# Fitting a minibinder to a bacterial oxidoreductase

Our target was a bacterial oxidoreductase of the SDR family: MRVLIIGASRGLGFELVHHALEQNHHVTAFARTPDSLEVRHDRLTIVKGDVLDSNSVQQVMENQEAVFTCVGTKFTFSPVTLFSEGMKNVLAAMNAKGVKRLVAITGIGAGDSRGHGGFLFDRLFQPTLVKTIYEDKDREEELIKESTVDWTIVRPGMLTKDELKGNYQVFTDLTGVTAGYISRYEVSDFMLAQLTSTDYLKKTPLICRLAT

We started from this 93-residue minibinder: ENLLEVLKEFFRKNKGLSIEDFFENLYKQFKEFMKFMGFELSEEELTENFVRMMSMISKSEKIMETLLEIFKDIMSEEEYEKLKKKAEEFFNQ

Modelled complex:
């Protein structure tokens, strides 16, 4: 498939680019600083741009069949609008170019996954350190849910550098769930599976191991 | 709202630790959290942000003094003086 990956240069987006190419997709990798992508591939197009620049997002959306968003931010206590304002541009471009499929990343603690990150996350870190980041992730989720696109909002648990494969679970009912670890490979695997599955269409799956 | 109550509950779950060991354990978990969130912070930035988080929980001089004594033993004198100055700024906010 022809897929657009927004936030592609580092972390999960970088993993997703590699994983999508391994599955023989035609990948457009969109990032502010694409130089960290040291991949050359016949099916890879690298586009430098900013999700906050509506014209850049409109141009890169042309002829895409699906969109992945893996936007990240630096740590800050200041108000955050990157996720919500970026998503406004993505949704507008999808509508203008007739692109229907969106698979977006937010994370444990967003929306109704709040309260499922464990004691310190729920009671200390989210209401202090990452409060403003998660307020904006919540705004992003509401924009997606109010849209007409065929969306899935993926909420990974605690990302680990460990090379974990195939041992994670998917939760849509969070009763009794406390999120544990998941690898970037496992998240990218799940995200790419959404290109051909309707199981989580208009759902917000939490993907992780159970915390011990 | 009741961030001090969160700290008290965390104390109860860690019953038997010295005050120093308790804060060292909390700082360790804070660092793991920041790492899992993908934030690439220096040790100086980590200590500053930890102290800032703690000042949001409580304006207690005793808690802040305890934290500074813990950090004094694990960093250079220059780094410690910078941290101490930042802690005073956060405490006065």
């Amino acid at each position: 498939m022809r897929v657009l990956i927004i936030g592609a240069s580092r972390g999960l987006g970088f993993e997703l680019v590699h994983h999508a190419l391994e599955q023989n997709h035609h990948v457009t990798a969109f990032a502010r600083t694409p130089d960290s992508l040291e991949v050359r591939h016949d099916r890879l197009t690298i586009v430098k741009g900013d999700v906050l620049d509506s014209n850049s997002v409109q141009q890169v959306m042309e002829n895409q069949e699906a969109v992945f968003t893996c936007v990240g931010t630096k740590f800050t206590f200041s108000p955050v609008t990157l996720f919500s304002e970026g998503m406004k541009n993505v949704l507008a471009a999808m509508n203008a170019k007739g692109v229907k499929r969106l698979v977006a990343i937010t994370g444990i603690g967003a929306g109704d996954s709040r309260g499922h990150g464990g004691f310190l996350f729920d009671r200390l870190f989210q209401p202090t350190l990452v409060k403003t980041i998660y307020e904006d992730k919540d705004r992003e989720e509401e924009l997606i849910k109010e849209s007409t696109v065929d969306w899935t909002i993926v909420r990974p648990g605690m990302l680990t550098k460990d090379e974990l494969k195939g041992n994670y679970q998917v939760f849509t009912d969070l009763t009794g769930v406390t999120a544990g670890y998941i690898s970037r490979y496992e998240v990218s695997d799940f995200m790419l599976a959404q290109l051909t599955s309707t199981d989580y269409l208009k759902k917000t799956p939490l993907i992780c191991r159970l915390a011990t | 709202e009741n961030l001090l109550e969160v700290l008290k509950e965390f104390f109860r779950k860690n019953k038997g630790l010295s005050i120093e060991d308790f804060f060292e354990n909390l700082y360790k978990q804070f660092k793991e959290f920041m790492k899992f969130m993908g934030f690439e912070l220096s040790e100086e930035e980590l200590t500053e942000n930890f102290v800032r988080m703690m000042s949001m929980i409580s304006k207690s001089e005793k808690i802040m003094e305890t934290l500074l004594e813990i950090f004094k033993d694990i960093m250079s004198e220059e780094e410690y003086e910078k941290l101490k100055k930042k802690a005073e700024e956060f405490f006065n906010q």

The site was mostly hydrophobic. One stretch of the target presented Phe119, Leu120, Phe121, Leu124, Phe125, Leu129 and Val130, a loop added Phe75 and Phe77, and Arg10 and Arg123 supplied positive charges. The binder met this surface with three helices and a connecting loop.

The structures were all modelled, so every effect on binding is a prediction, not a measurement. Each step made one mutation in the running best, initially the starting design.

## The target's aromatic loop and neighboring hydrophobic surface

The first step changed binder arginine 52 to proline. In helix 3, the arginine had rested against the target's Phe77. With this mutation, the binder was predicted to grip the target far worse. No reliable bound arrangement emerged. Proline lacks the backbone hydrogen that a helix uses for hydrogen bonding, so I suspect it disturbed helix 3.

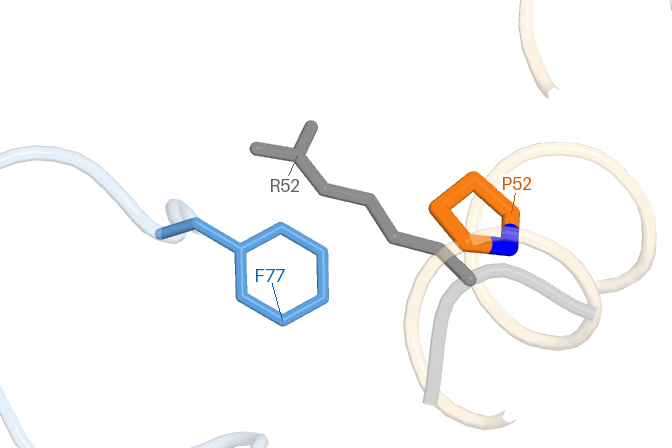
Arginine 52 to proline, with the old side chain in gray, the new one in orange and the target's Phe77 in blue. Here and below, any dashes link polar atoms that lie close in one sampled model; the text counts only contacts that most of the models share.

Next came phenylalanine 30 to tryptophan, in binder helix 2, where the original ring lay against the target's Phe125 and Leu129. This variant's predicted binding fell far short of the running best. The binder could not be placed with confidence, but one plausible reading is that the larger double ring did not fit.

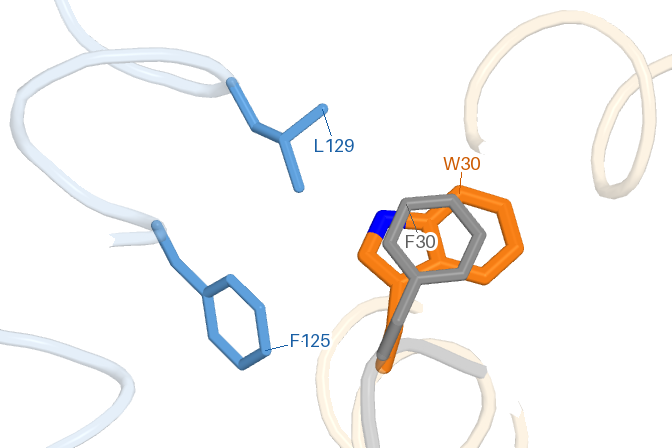
Phenylalanine 30 to tryptophan, with the target's Phe125 and Leu129.

In the binder's loop between helices 2 and 3, leucine 41 to valine altered a residue that only grazed the target's Phe75. My guess from the models is that it weakened binding. Valine made no lasting contact, and elsewhere binder Glu9, Phe10 and Lys35 lost their respective contacts with target Arg123, Leu120 and Lys161. The shorter side chain may have changed how the whole binder sat.

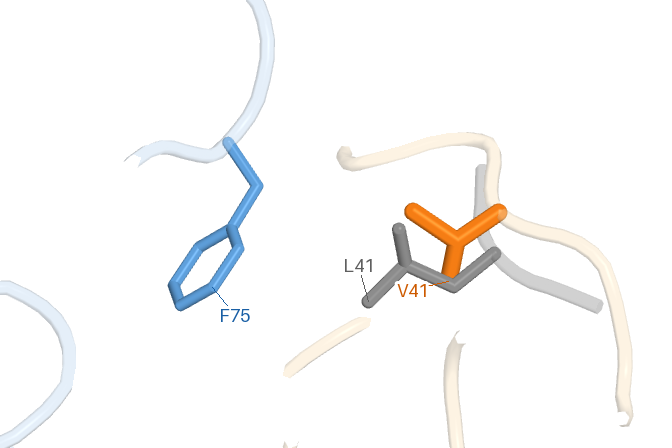
Leucine 41 to valine, beside the target's Phe75.

Then came phenylalanine 30 to isoleucine, again replacing the binder ring that met the target's Phe125 and Leu129. Were this mutation adopted, the target would be expected to be held more weakly. The bound arrangement was again uncertain. With both a larger and a smaller hydrophobic residue faring worse, phenylalanine's particular shape seemed to matter.

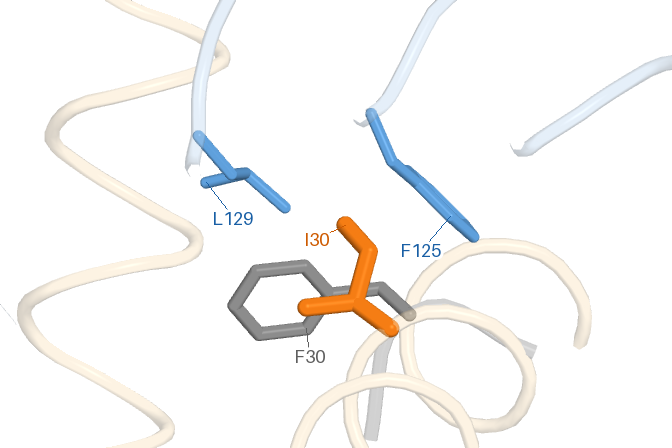
Phenylalanine 30 to isoleucine, with the target's Phe125 and Leu129.

One turn back along that helix, leucine 26 to arginine replaced a partner of the target's Leu120. Predicted binding after this mutation was weaker. There was no dependable complex to inspect, though putting a charge against a leucine probably cost hydration with little in return.

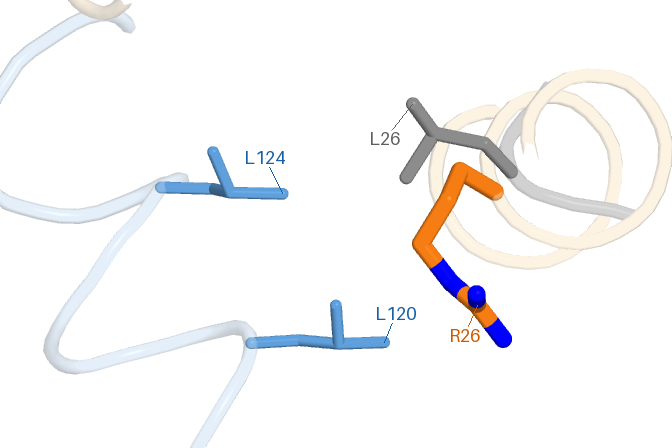
Leucine 26 to arginine, near the target's Leu120 and Leu124.

Near the far end of helix 2, phenylalanine 36 to tyrosine modified a ring that leaned on the target's Tyr181. The mutant was expected to bind about as well as the running best. Tyrosine kept the same partner, and its hydroxyl apparently added little. The starting design stayed in place.

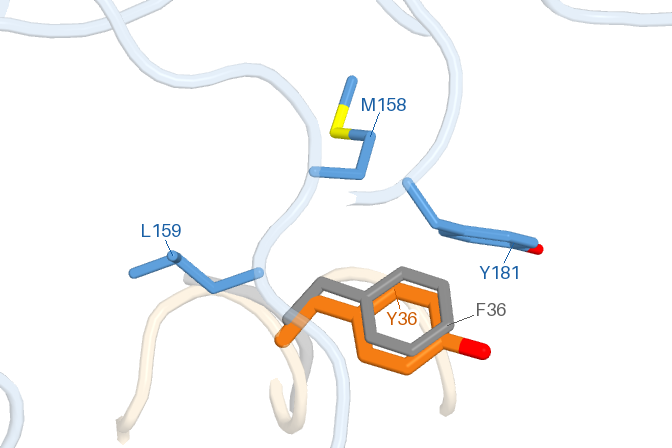
Phenylalanine 36 to tyrosine, with the target's Met158, Leu159 and Tyr181.

## The binder's first helix

In helix 1, lysine 13 to methionine changed a residue that just brushed the target's Phe119. With methionine there, the binder was predicted to grip the target far better, and it became the running best. Met13 settled against Phe119, although binder Lys35 lost touch with target Lys161. Methionine is long and flexible like lysine but uncharged, which probably let it cover the aromatic ring without drawing a charge out of water.

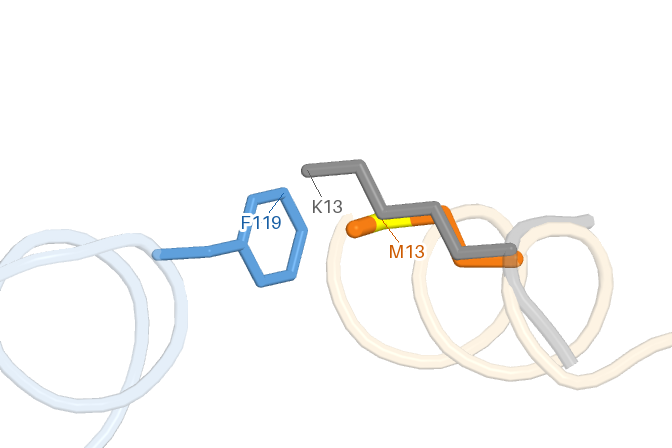
Lysine 13 to methionine, beside the target's Phe119.

With Met13 carried forward, the next mutation was leucine 3 to threonine. In the running best, this leucine made only glancing contact with the target's Arg123, Pro127 and Thr128. The variant's modelled binding underperformed the running best by a wide margin. Threonine found no consistent partner. Such light contacts hardly explain so large a loss; perhaps threonine, a poorer helix former, also unsettled the start of helix 1.

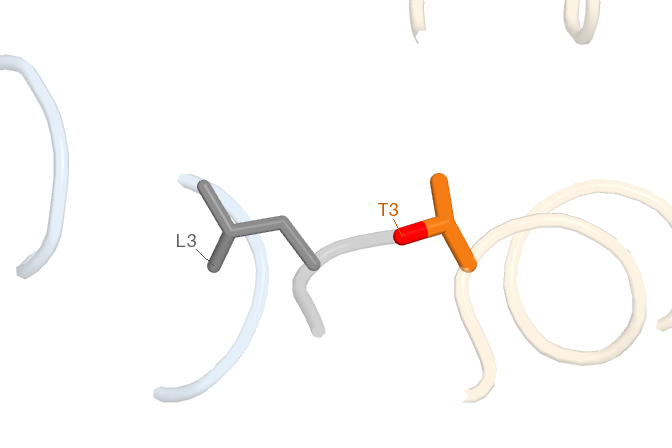
Leucine 3 to threonine, with the old binder laid onto the new pose and no target residue close enough to draw.

## The second and third helices and their connecting loop

Methionine 37 to tryptophan enlarged a helix 2 residue that sat against the target's Tyr134. My reading of the prediction is that this weakened binding. Yet tryptophan kept Tyr134 and also reached the target's Ile108, Phe121 and Met158. The contacts alone did not account for the result. The rigid ring may have been crowded where methionine could adapt.

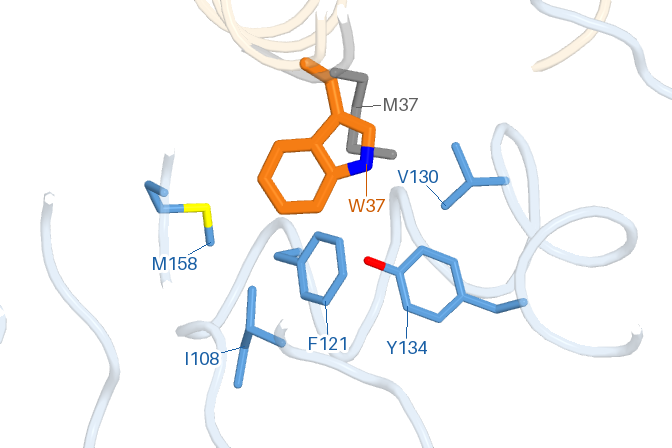
Methionine 37 to tryptophan, among the target's Ile108, Phe121, Val130, Tyr134 and Met158.

In helix 3, isoleucine 57 to alanine shortened a side chain that lay on the target's Leu124. Had it been adopted, the models suggested, the target would have been held more weakly. Alanine only skimmed Leu124 and the target's Thr128, and its single methyl group probably left too much hydrophobic surface uncovered.

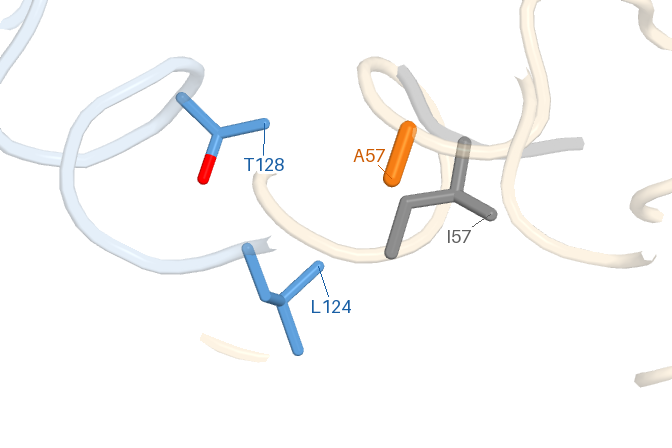
Isoleucine 57 to alanine, with the target's Leu124 and Thr128.

Back in helix 2, phenylalanine 33 to asparagine replaced a ring nestled among the target's Phe121, Phe125, Leu129 and Val130. Computed binding afterward was weaker. Asparagine retained only Phe125, and binder Phe39 also lost hold of Val130. A small polar amide was presumably a poor filling for this broad, oily hollow.

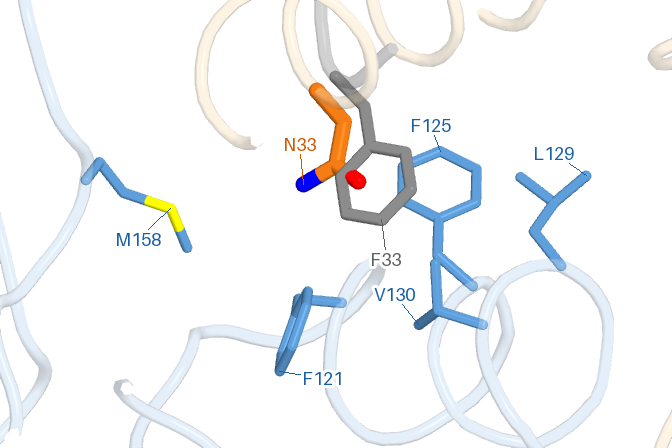
Phenylalanine 33 to asparagine, among the target's Phe121, Phe125, Leu129, Val130 and Met158.

Leucine 41 to tyrosine returned us to the binder's loop, where the leucine by now rested on the target's Phe75. This mutant was expected to bind far less avidly than the running best. Tyrosine still met Phe75, but neighboring binder Phe39 came away from target Val130. Together with the valine result, that suggested a loop suited to leucine's size and shape.

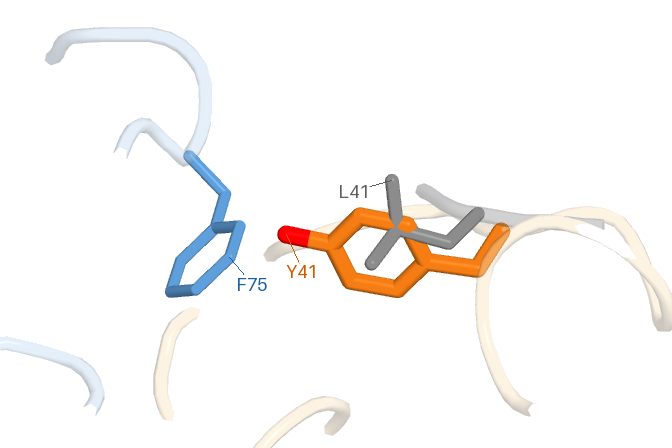
Leucine 41 to tyrosine, beside the target's Phe75.

## Around the target's Phe119, Leu120 and Phe77, and behind the interface

Phenylalanine 10 to tyrosine added a hydroxyl to the helix 1 ring that touched the target's Phe119 and Leu120. With this mutation, the binder gripped the target better in the prediction, and Tyr10 joined Met13 in the running best. The ring kept both partners, while binder Leu3 gained contact with target Thr128. No new hydrogen bond to the target appeared, so the cause was unclear; the hydroxyl may have suited a partly exposed position.

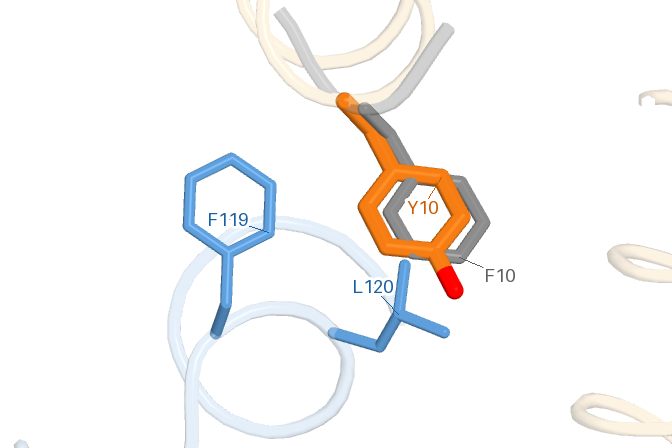
Phenylalanine 10 to tyrosine, with the target's Phe119 and Leu120.

Phenylalanine 71 to leucine took us to binder helix 4, at a position with no regular contact with the target. The variant's predicted binding roughly paralleled the running best, and it was not kept. Leucine did not engage the target either, and the binder apparently tolerated the smaller hydrophobic residue.

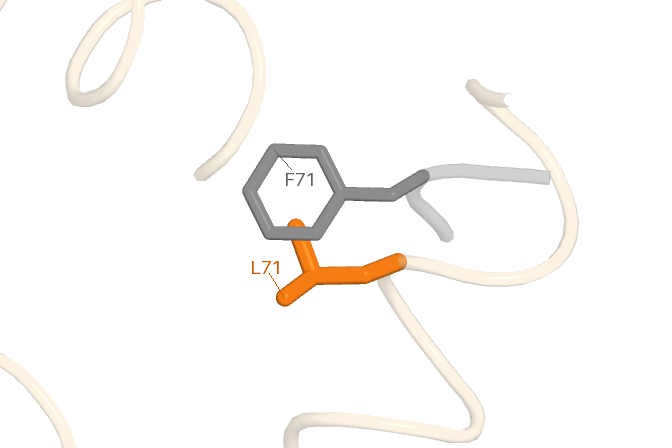
Phenylalanine 71 to leucine, with no target residue near enough to show.

Next was methionine 53 to tyrosine, in helix 3, where methionine fitted against the target's Phe125, Thr128 and Leu129. My guess, going by the models, is that binding weakened. Tyrosine kept those partners, added target Leu124, and formed hydrogen bonds to Thr128 and the Leu124 backbone. However, binder Leu41, Asn49 and Met56 lost their respective contacts with target Phe75, Phe77 and Thr128. Making room for the ring probably cost more than the new bonds repaid.

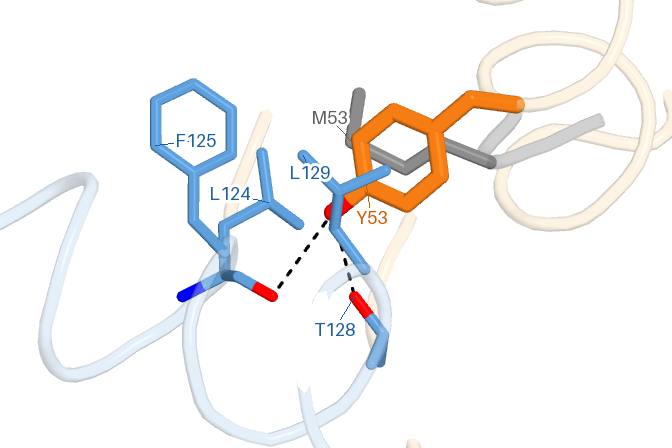
Methionine 53 to tyrosine, among the target's Leu124, Phe125, Thr128 and Leu129.

Arginine 52 to isoleucine revisited the helix 3 residue lying against the target's Phe77. Were it adopted, the target would be held about equally tightly, by prediction, so arginine stayed. Isoleucine preserved the Phe77 contact, though binder Leu3 slipped off target Thr128. The charge therefore seemed dispensable, which supported the idea that proline's trouble had been its backbone.

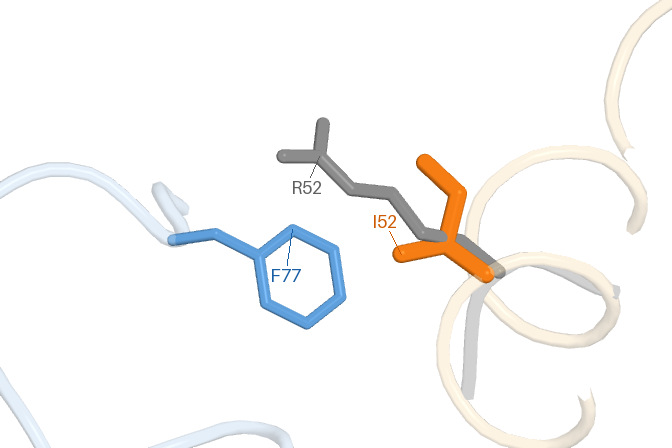
Arginine 52 to isoleucine, beside the target's Phe77.

Glutamate 61 to glutamine removed a negative charge from helix 4, at a residue with no persistent target partner. Predicted binding after this mutation was stronger, and Gln61 was carried forward with Tyr10 and Met13. Glutamine had no such partner either, so direct contacts offered no explanation. A change in charge balance or in the binder's own stability might have contributed.

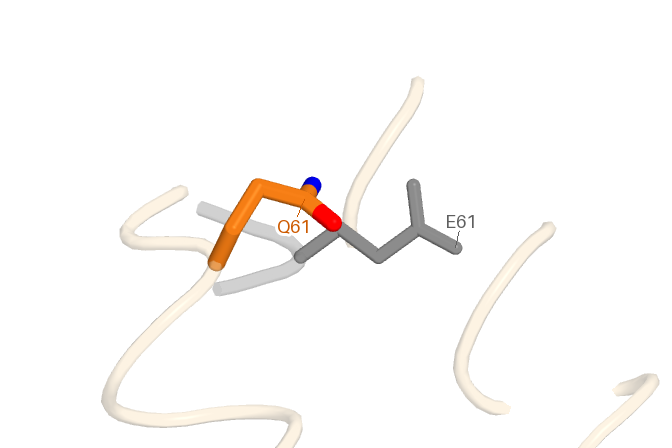
Glutamate 61 to glutamine, with no target residue close enough to draw.

Glutamine 29 to glutamate introduced a negative charge in helix 2, where glutamine touched the target's Leu120. The mutant was expected to bind much as the running best did, and it was not retained. Glutamate still lay against Leu120, probably using the short hydrocarbon stretch that both residues share. The salt bridge from binder Glu40 to target Arg10 disappeared without an evident net cost.

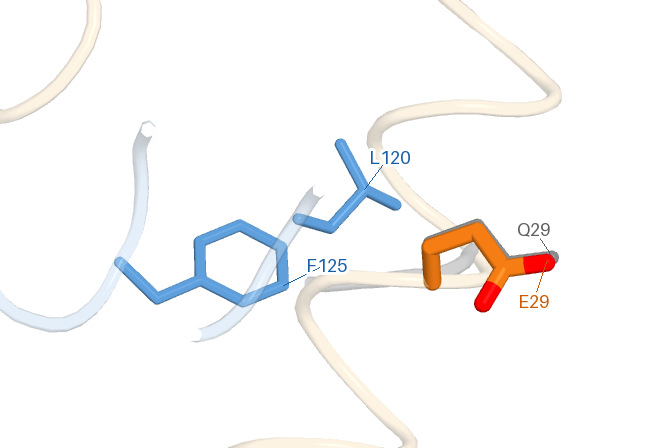
Glutamine 29 to glutamate, with the target's Leu120 and Phe125.

## The interface as a whole

The best design overall combined lysine 13 to methionine, phenylalanine 10 to tyrosine and glutamate 61 to glutamine. It was predicted to bind far better than the start, with a confidently modelled interface.

Its sequence was: ENLLEVLKEYFRMNKGLSIEDFFENLYKQFKEFMKFMGFELSEEELTENFVRMMSMISKSQKIMETLLEIFKDIMSEEEYEKLKKKAEEFFNQ

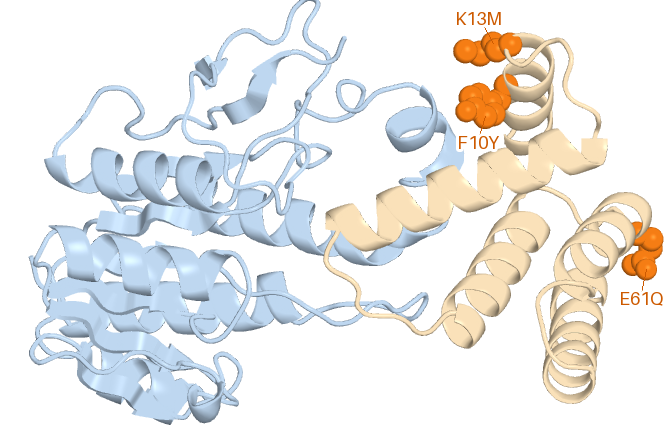
The final complex, with the target in pale blue, the binder in pale orange and the side chains changed at positions 10, 13 and 61 as orange spheres.

So what did this target want from a binder? The predictions favored hydrophobic cover for its Phe119 and Leu120, with methionine at binder position 13, tyrosine at 10 and leucine at 26. Against the target's Phe125 and Leu129, they favored phenylalanines at binder positions 30 and 33 and a flexible methionine at 53. Around that center, they preferred the binder's Leu3, Met37, Leu41 and Ile57 to the replacements tried, while its Phe39, never varied, spanned the target's Phe75, Val130 and Ile133. Away from the contacts, they favored neutral glutamine over glutamate at 61.

Binder positions 29, 36, 52 and 71 each tolerated a substitution. The predictions argued against proline in helix 3, against trading hydrophobic contacts for small or charged side chains, and against bulkier aromatic residues at 30, 37, 41 and 53, even where these touched more of the target. Above all, they favored largely nonpolar side chains sized to fit without displacing their neighbors.